# Side-chain replacements in a minibinder against L-dopachrome isomerase

The target was L-dopachrome isomerase from *Leptotrombidium deliense*.

Target sequence: MPALEVITNVPKDKIPADLARNLADTVSKLFGRPAAYVCVTIRPDTIISWGGKDAPAALVHISSIGLIDRERNKKASTTLFPLFHKNLGVTADRLFILFHEFTADNWGFKDSDKVNFG

Starting binder: GREELLEELREMLRNAMEIFVDNPNLFELVAEAAAAYILYMAERELEDIGDEEERRREIEEMAREIRRIVEEARREFREARREWEREQRRRQ

Structure prediction before any mutation:
């Protein structure tokens, strides 16, 4: 059950229309969960202060029921940094990806007793 | 440096082949993004070369190496995908 939130100062009209879908598919593969269980949000036009510059920047949150550890996080970052650079123009020094691990007990969703978290 | 960036590209492509074997379009999207990202990093490292002709030549050489590595990865992906498809048929 992953969730991806992208907070960026990039204007909405500069964000590719298929980015949220491509990110959902990417996160689906990274976490081994069906794309139907992945929620992606993109918050454009956000005020960001980063080194006093107006260049593109992004703060990204990835939340997951389990599957957060050093090795997995490195693979996710290795895959996602180039995608954010291509689609948002955000360079590596202006992108944070923050990883948040949850237990199933702390994640409310429909039919939570029917999902295999193994 | 140049060799470090090329090795990073190889790792990105290996990672993408493993993760996206069942989605060729997503593999290609990630591979193209990785190539562009590594070239951008190389251009930044070469920014301090004062001789513009030398800098252009070095960037062109890097671009050629990146294309070669990506084409090799594309060939390896097609092989990995054929093996994956055979495994899916055996499991049906």
């Amino acid at each position: 059950m992953p969730a991806l939130e992208v907070i960026t100062n990039v204007p909405k009209d500069k964000i590719p229309a298929d980015l949220a879908r491509n990110l959902a598919d990417t996160v689906s593969k990274l976490f081994g969960r069906p794309a139907a269980y992945v929620c992606v949000t993109i918050r454009p036009d956000t005020i960001i202060s980063w080194g006093g510059k107006d260049a593109p920047a992004a703060l990204v949150h990835i939340s997951s029921i389990g599957l957060i550890d050093r090795e997995r996080n490195k693979k996710a970052s290795t895959t996602l940094f180039p995608l954010f650079h291509k689609n948002l123009g955000v360079t590596a020094d202006r992108l944070f990806i923050l990883f948040h691990e949850f237990t199933a007990d702390n994640w409310g969703f429909k039919d939570s007793d029917k999902v295999n978290f193994g | 440096g140049r060799e470090e960036l090329l090795e990073e590209l190889r790792e990105m492509l290996r990672n993408a082949m493993e993760i996206f074997v069942d989605n060729p379009n997503l593999f290609e999207l990630v591979a193209e993004a990785a190539a562009a990202y590594i070239l951008y990093m190389a251009e930044r490292e070469l920014e301090d070369i004062g001789d513009e002709e030398e800098r252009r030549r070095e960037i062109e050489e890097m671009a050629r190496e990146i294309r070669r590595i990506v084409e090799e990865a594309r060939r390896e992906f097609r092989e990995a995908r054929r093996e994956w498809e055979r495994e899916q048929r055996r499991r049906q």

All structures and effects on binding described here came from computation, with no experimental measurement.

## Helix 2 and the target surface around P82

The first design combined L26F and Y37R in the binder's second helix. L26 had rested against target D25, and Y37 against target P82, H85 and A92. The result was a large predicted loss relative to the start, which remained the incumbent. No reliable binding mode emerged. Trading an aromatic ring for a flexible, charged arginine may have spoiled the packing, but either replacement could have been responsible.

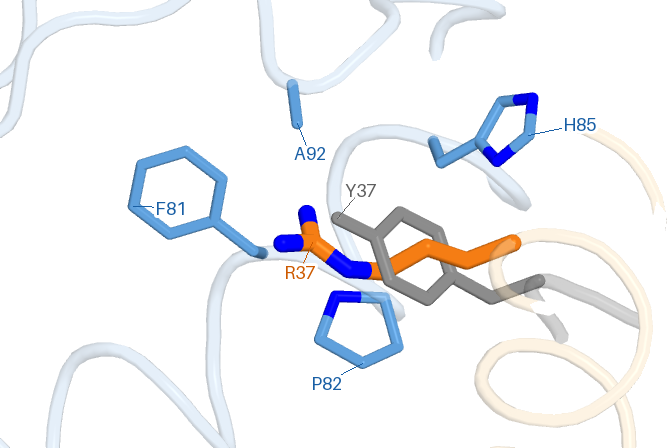
Y37R near target F81, P82, H85 and A92, with the old side chain gray, the new one orange and target residues blue. Throughout, dashed lines are the polar contacts of just the one model drawn; only those that persist from model to model count as bonds in the text.

Next came Y37F with Y40D, one turn along the helix. Y37 had covered target P82, H85 and A92, while Y40 lay against target H85 and T91. This design ranked better and became the incumbent. F37 kept the tyrosine's partners and added target F81, and D40 gave up T91 but packed against H85 and hydrogen-bonded to it. A ring without a hydroxyl may suit this largely nonpolar patch, and a carboxylate is a natural partner for histidine, though the two contributions were not separated.

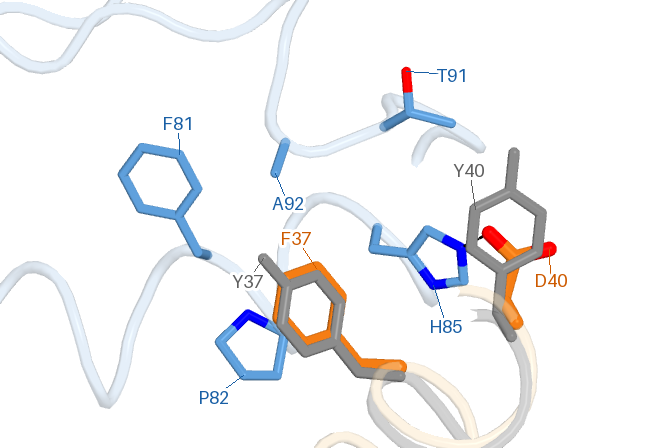
Y37F and Y40D beside target F81, P82, H85, T91 and A92.

E32D shortened a helix 2 side chain that had formed a salt bridge with target K86. The predicted effect was about neutral, so E32 stayed. The aspartate only grazed K86, which suggests that the bridge had been worth little, as is common for charge pairs exposed to water.

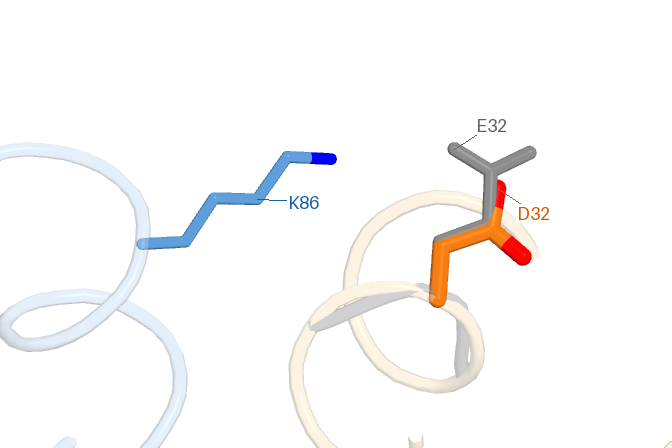
E32D next to target K86.

L29F put a ring where the binder's leucine had touched target N22 and L83. It was predicted to destabilize the complex and was dropped. Phenylalanine met the same two residues, so the contacts did not explain the loss. Perhaps a broad, rigid ring fitted less comfortably than an aliphatic chain.

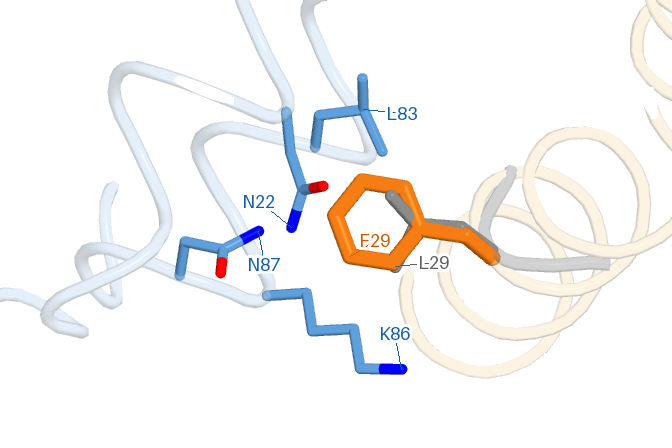
L29F among target N22, L83, K86 and N87.

Another design paired A34M in helix 2 with I49L in a loop. A34 had scarcely reached target P82, and I49 had no lasting contact with the target. The pair gave a predicted gain, and both replacements were carried forward. M34 now packed against P82 and L49 still had no steady partner, while binder L29 lost its contact with target L83. Methionine filling space beside the proline ring is the likelier explanation, although it was never tested alone.

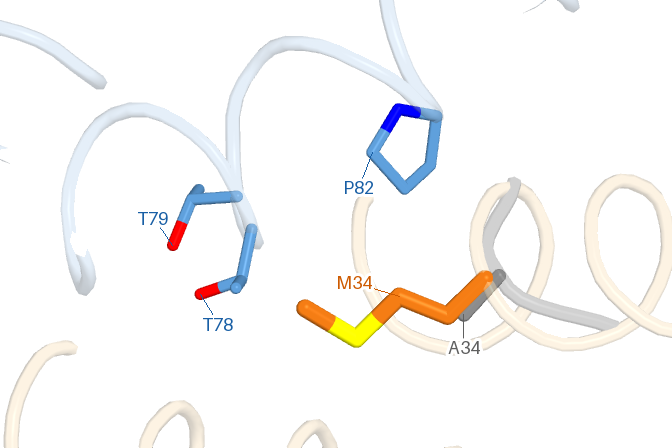
A34M alongside target T78, T79 and P82.

A33F and A36S changed two alanines in helix 2. A33 had nestled among target P82, L83 and K86, whereas A36 only brushed target H85. The design ranked far worse than the incumbent and could not be placed on the target with confidence. An alanine already in contact with several neighbors probably leaves no room for a ring, though serine's lower helix propensity may also have mattered.

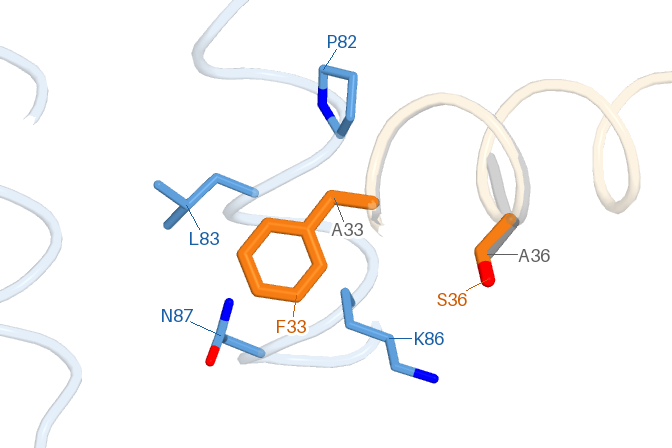
A33F and A36S with target P82, L83, K86 and N87.

## Helix 1, the connecting loop and the first half of helix 2

F20H, at the end of helix 1, came with N23Q in the following loop. F20 had lain against target T26, K29 and T79, and N23 had made only glancing contact with that lysine. The predicted effect was strongly negative, and the model gave no dependable pose. A more polar histidine may be a poor substitute against threonine methyl groups and the lysine's hydrocarbon stem, but the glutamine's share was unknown.

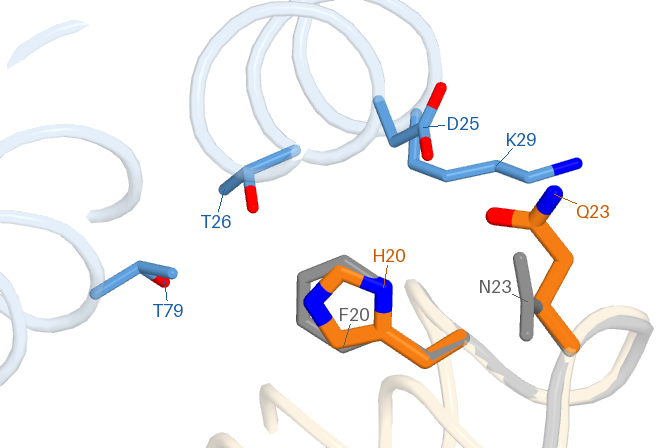
F20H and N23Q, laid onto the earlier design's pose, with target D25, T26, K29 and T79.

The next design joined M12S in helix 1 to A33Y in helix 2. M12 had contacted target T78 and P82, and A33 target P82, L83 and K86. Together they were predicted to destabilize the complex severely, and the binding mode became uncertain. Serine may have removed useful nonpolar packing, tyrosine may have crowded the same target helix, or both.

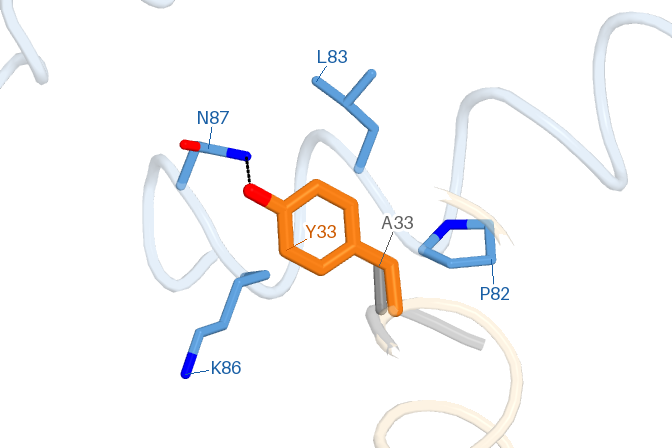
A33Y near target P82, L83, K86 and N87.

L26V trimmed the leucine that had leaned on target D25 from the start of helix 2. This was a predicted loss, and leucine was retained. V26 touched target D25 and T26. Elsewhere, binder D22 gained packing against target K29 and binder L29 against target L83, but binder M12 lost target P82. The shorter, beta-branched residue may have shifted how the binder sat, at a cost the new contacts did not repay.

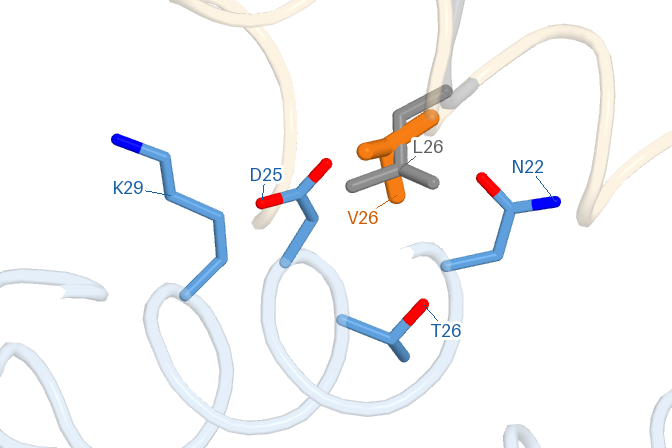
L26V beside target N22, D25, T26 and K29.

V30F enlarged a helix 2 valine that had been packed against target L83. It ranked far worse, and no trustworthy arrangement of the two proteins was found. Since this replacement stood alone, the loss belonged to position 30, where the ring was probably too bulky for the space between binder and target.

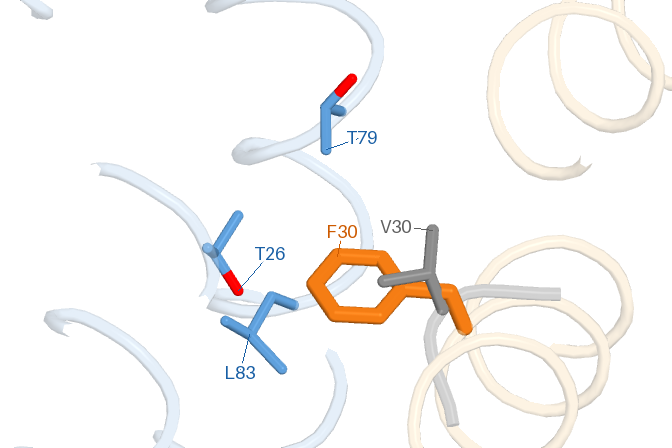
V30F with target T26, T79 and L83.

N23S changed the loop asparagine that had hardly reached target K29. The replacement was predicted to stabilize the complex, making this design the incumbent. S23 formed a hydrogen bond with K29. Its small side chain seems to have placed an oxygen where the lysine's amino group could use it.

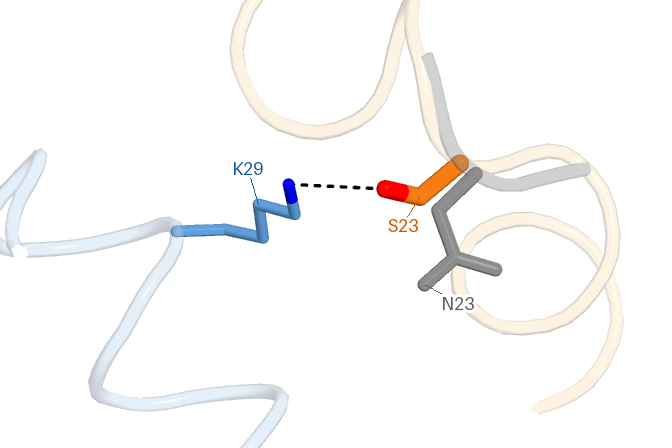
N23S next to target K29.

V30L was then tried together with E32D. In the incumbent, V30 sat against target T79 and L83, and E32 by now only skimmed target K86. There was no clear predicted gain or loss, and neither replacement was kept. Binder L30 held both of the valine's contacts and D32 remained marginal, while binder A33 lost target L83. Given that E32D had been neutral alone, position 30 appeared to accept one extra aliphatic carbon despite rejecting a ring.

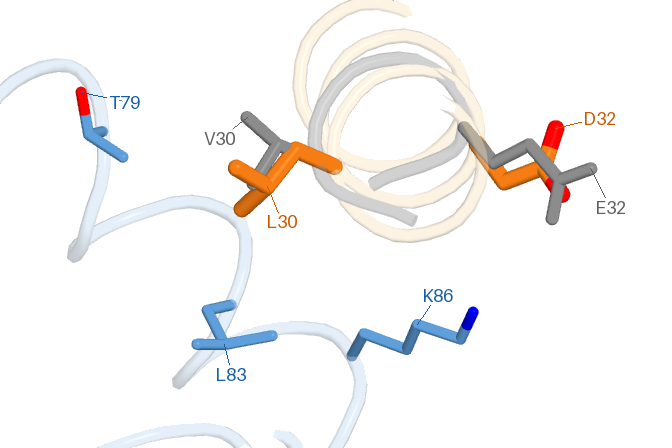
V30L and E32D near target T79, L83 and K86.

A33V added two methyl groups to the binder alanine lodged among target P82, L83 and K86. A large predicted loss followed. Valine touched the same residues, but binder V30 came away from target L83, as though the extra bulk had wedged the helices apart. Crowding would also account for the earlier designs with phenylalanine or tyrosine here.

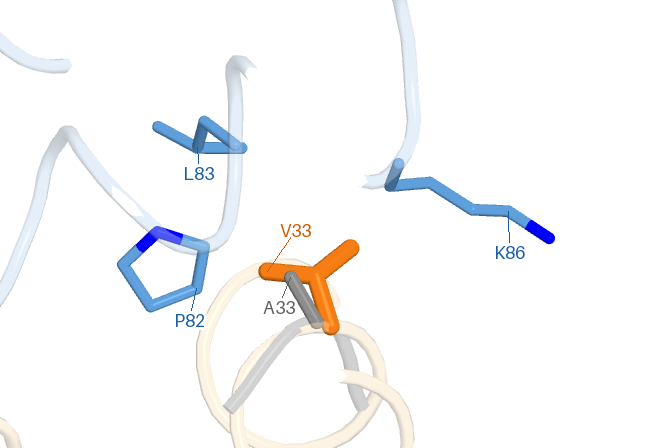
A33V among target P82, L83 and K86.

## The rim and the P82 patch

E11Y replaced a helix 1 glutamate that had only fleeting contact with target K74. The design ranked about level with the incumbent and was not adopted. Y11 packed against K74, and binder R44 picked up target T91. Extra contact at the edge of the site apparently counted for little.

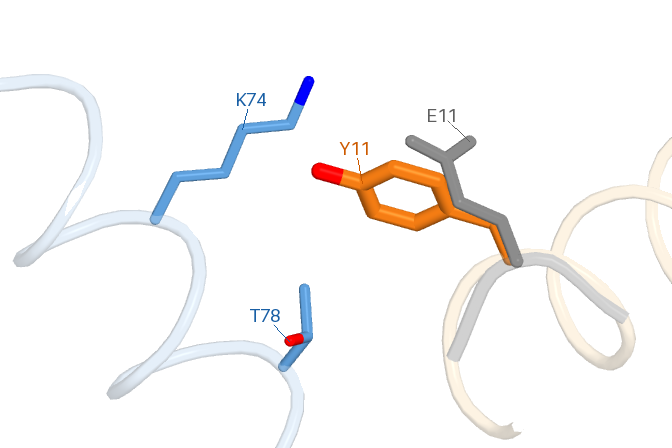
E11Y beside target K74 and T78.

M34F and F37H revisited two helix 2 positions. M34 had rested on target P82, and F37 had spanned target F81, P82, H85 and A92. Their predicted effect was sharply negative. F34 reached T79 as well as P82, but H37 retained only P82. Binder M12 also lost P82, and binder D40 lost its hydrogen bond to H85. The thinner packing suggests that histidine covered this patch poorly, although F34 could also have displaced its neighbors.

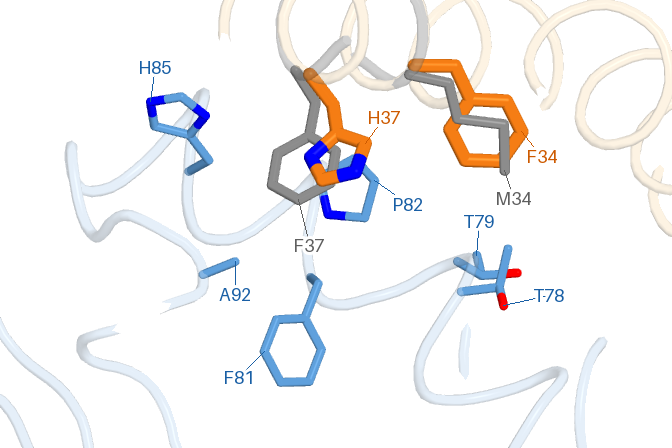
M34F and F37H with target T78, T79, F81, P82, H85 and A92.

## Around target N22, D25 and K29

N15E in helix 1 was combined with L26Y in helix 2. N15 had lightly touched target K75, and L26 had packed against target D25. This design ranked far worse. E15 only grazed target K75 and T78, whereas Y26 both packed against and hydrogen-bonded to target N22 and D25. Binder R44 gained target T91, and binder I19 lost target L30. These contacts did not readily explain so large a loss. Both designs with a ring at position 26 fared badly, but each carried a second replacement.

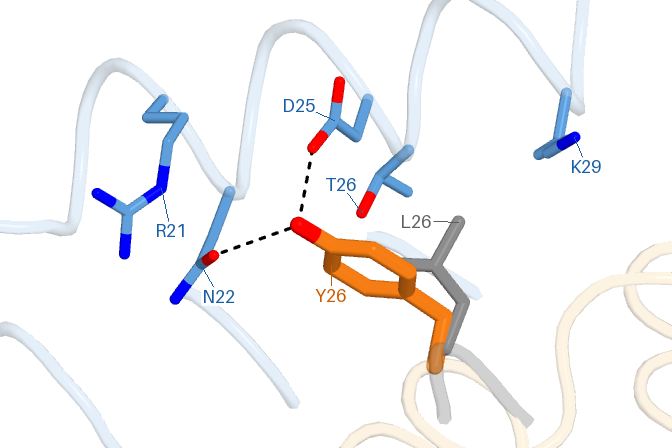
L26Y near target R21, N22, D25, T26 and K29.

D22Q and A36Y altered the binder's loop aspartate, which had formed a salt bridge with target K29, and a helix 2 alanine at the fringe of target H85. The pair brought a predicted loss and was set aside. Q22 hardly met K29, binder S23 lost its hydrogen bond to that lysine, and Y36 still only brushed H85. The negative charge may have held K29 in position for the serine, though a cost from Y36 could not be excluded.

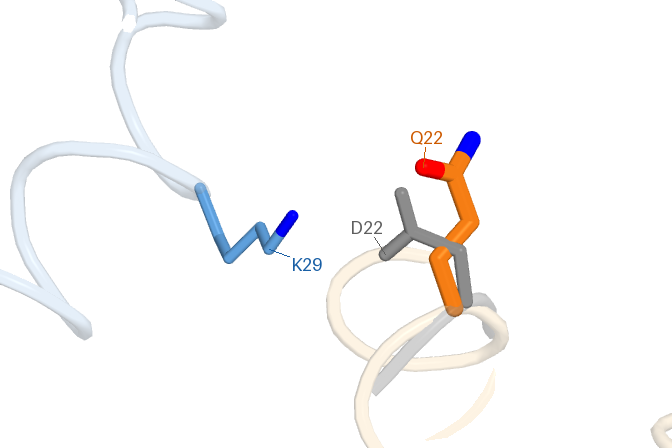
D22Q next to target K29.

L29K introduced a charge where the binder's leucine had contacted target N22 and L83. The predicted effect was negligible, so the incumbent stood. The new lysine exchanged that packing for a hydrogen bond to N22. This looked like an even trade at a position that took a flexible polar chain more readily than a phenyl ring.

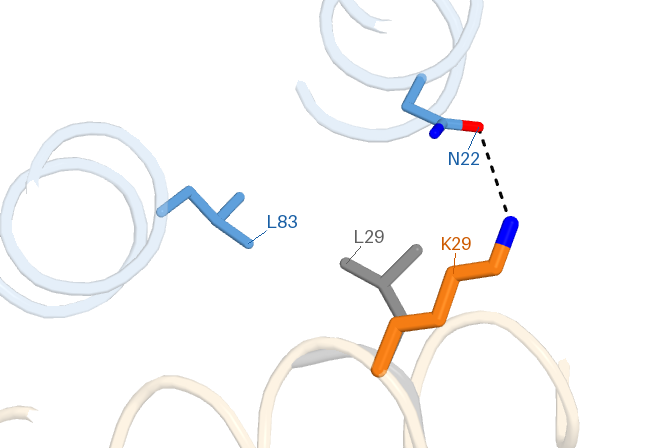
Binder L29K beside target N22 and L83.

## The whole interface

The best design overall carried N23S, A34M, Y37F, Y40D and I49L. It ranked far better than the start, and its interface was predicted with confidence.

Final binder: GREELLEELREMLRNAMEIFVDSPNLFELVAEAMAAFILDMAERELEDLGDEEERRREIEEMAREIRRIVEEARREFREARREWEREQRRRQ

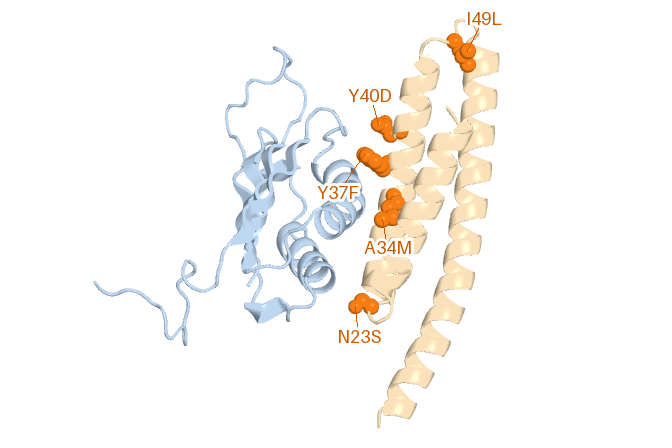
The whole final complex, with the target pale blue, the binder pale orange and side chains that differ from the start as orange spheres.

The predictions favored a closely fitted nonpolar face against the target helix bearing T79, P82 and L83. On the binder, that meant alanine at 33, valine or leucine at 30, and phenylalanine at 37 reaching target F81, P82, H85 and A92. Binder M12 and M34 both packed against target P82, and binder F20 linked target T79 to T26 and K29. The support for positions 12, 20, 34 and 37 came only from paired replacements.

Around this core, the predictions favored leucine at binder position 26 and short, well-placed polar groups: D22 and S23 sharing target K29, and D40, which arrived with F37, meeting target H85. Binder R44 also formed a salt bridge with target D93 in the final model, though that position was never varied. Positions 11 and 32 were indifferent to the replacements tried, and position 29 accepted leucine or lysine.

The clearest things to avoid were added bulk at 33 and a phenyl ring at 30, followed by phenylalanine at 29 and valine at 26. Paired designs also cautioned against rings at 26, polar replacements at 12, 20 or 37, and removing the charge at 22.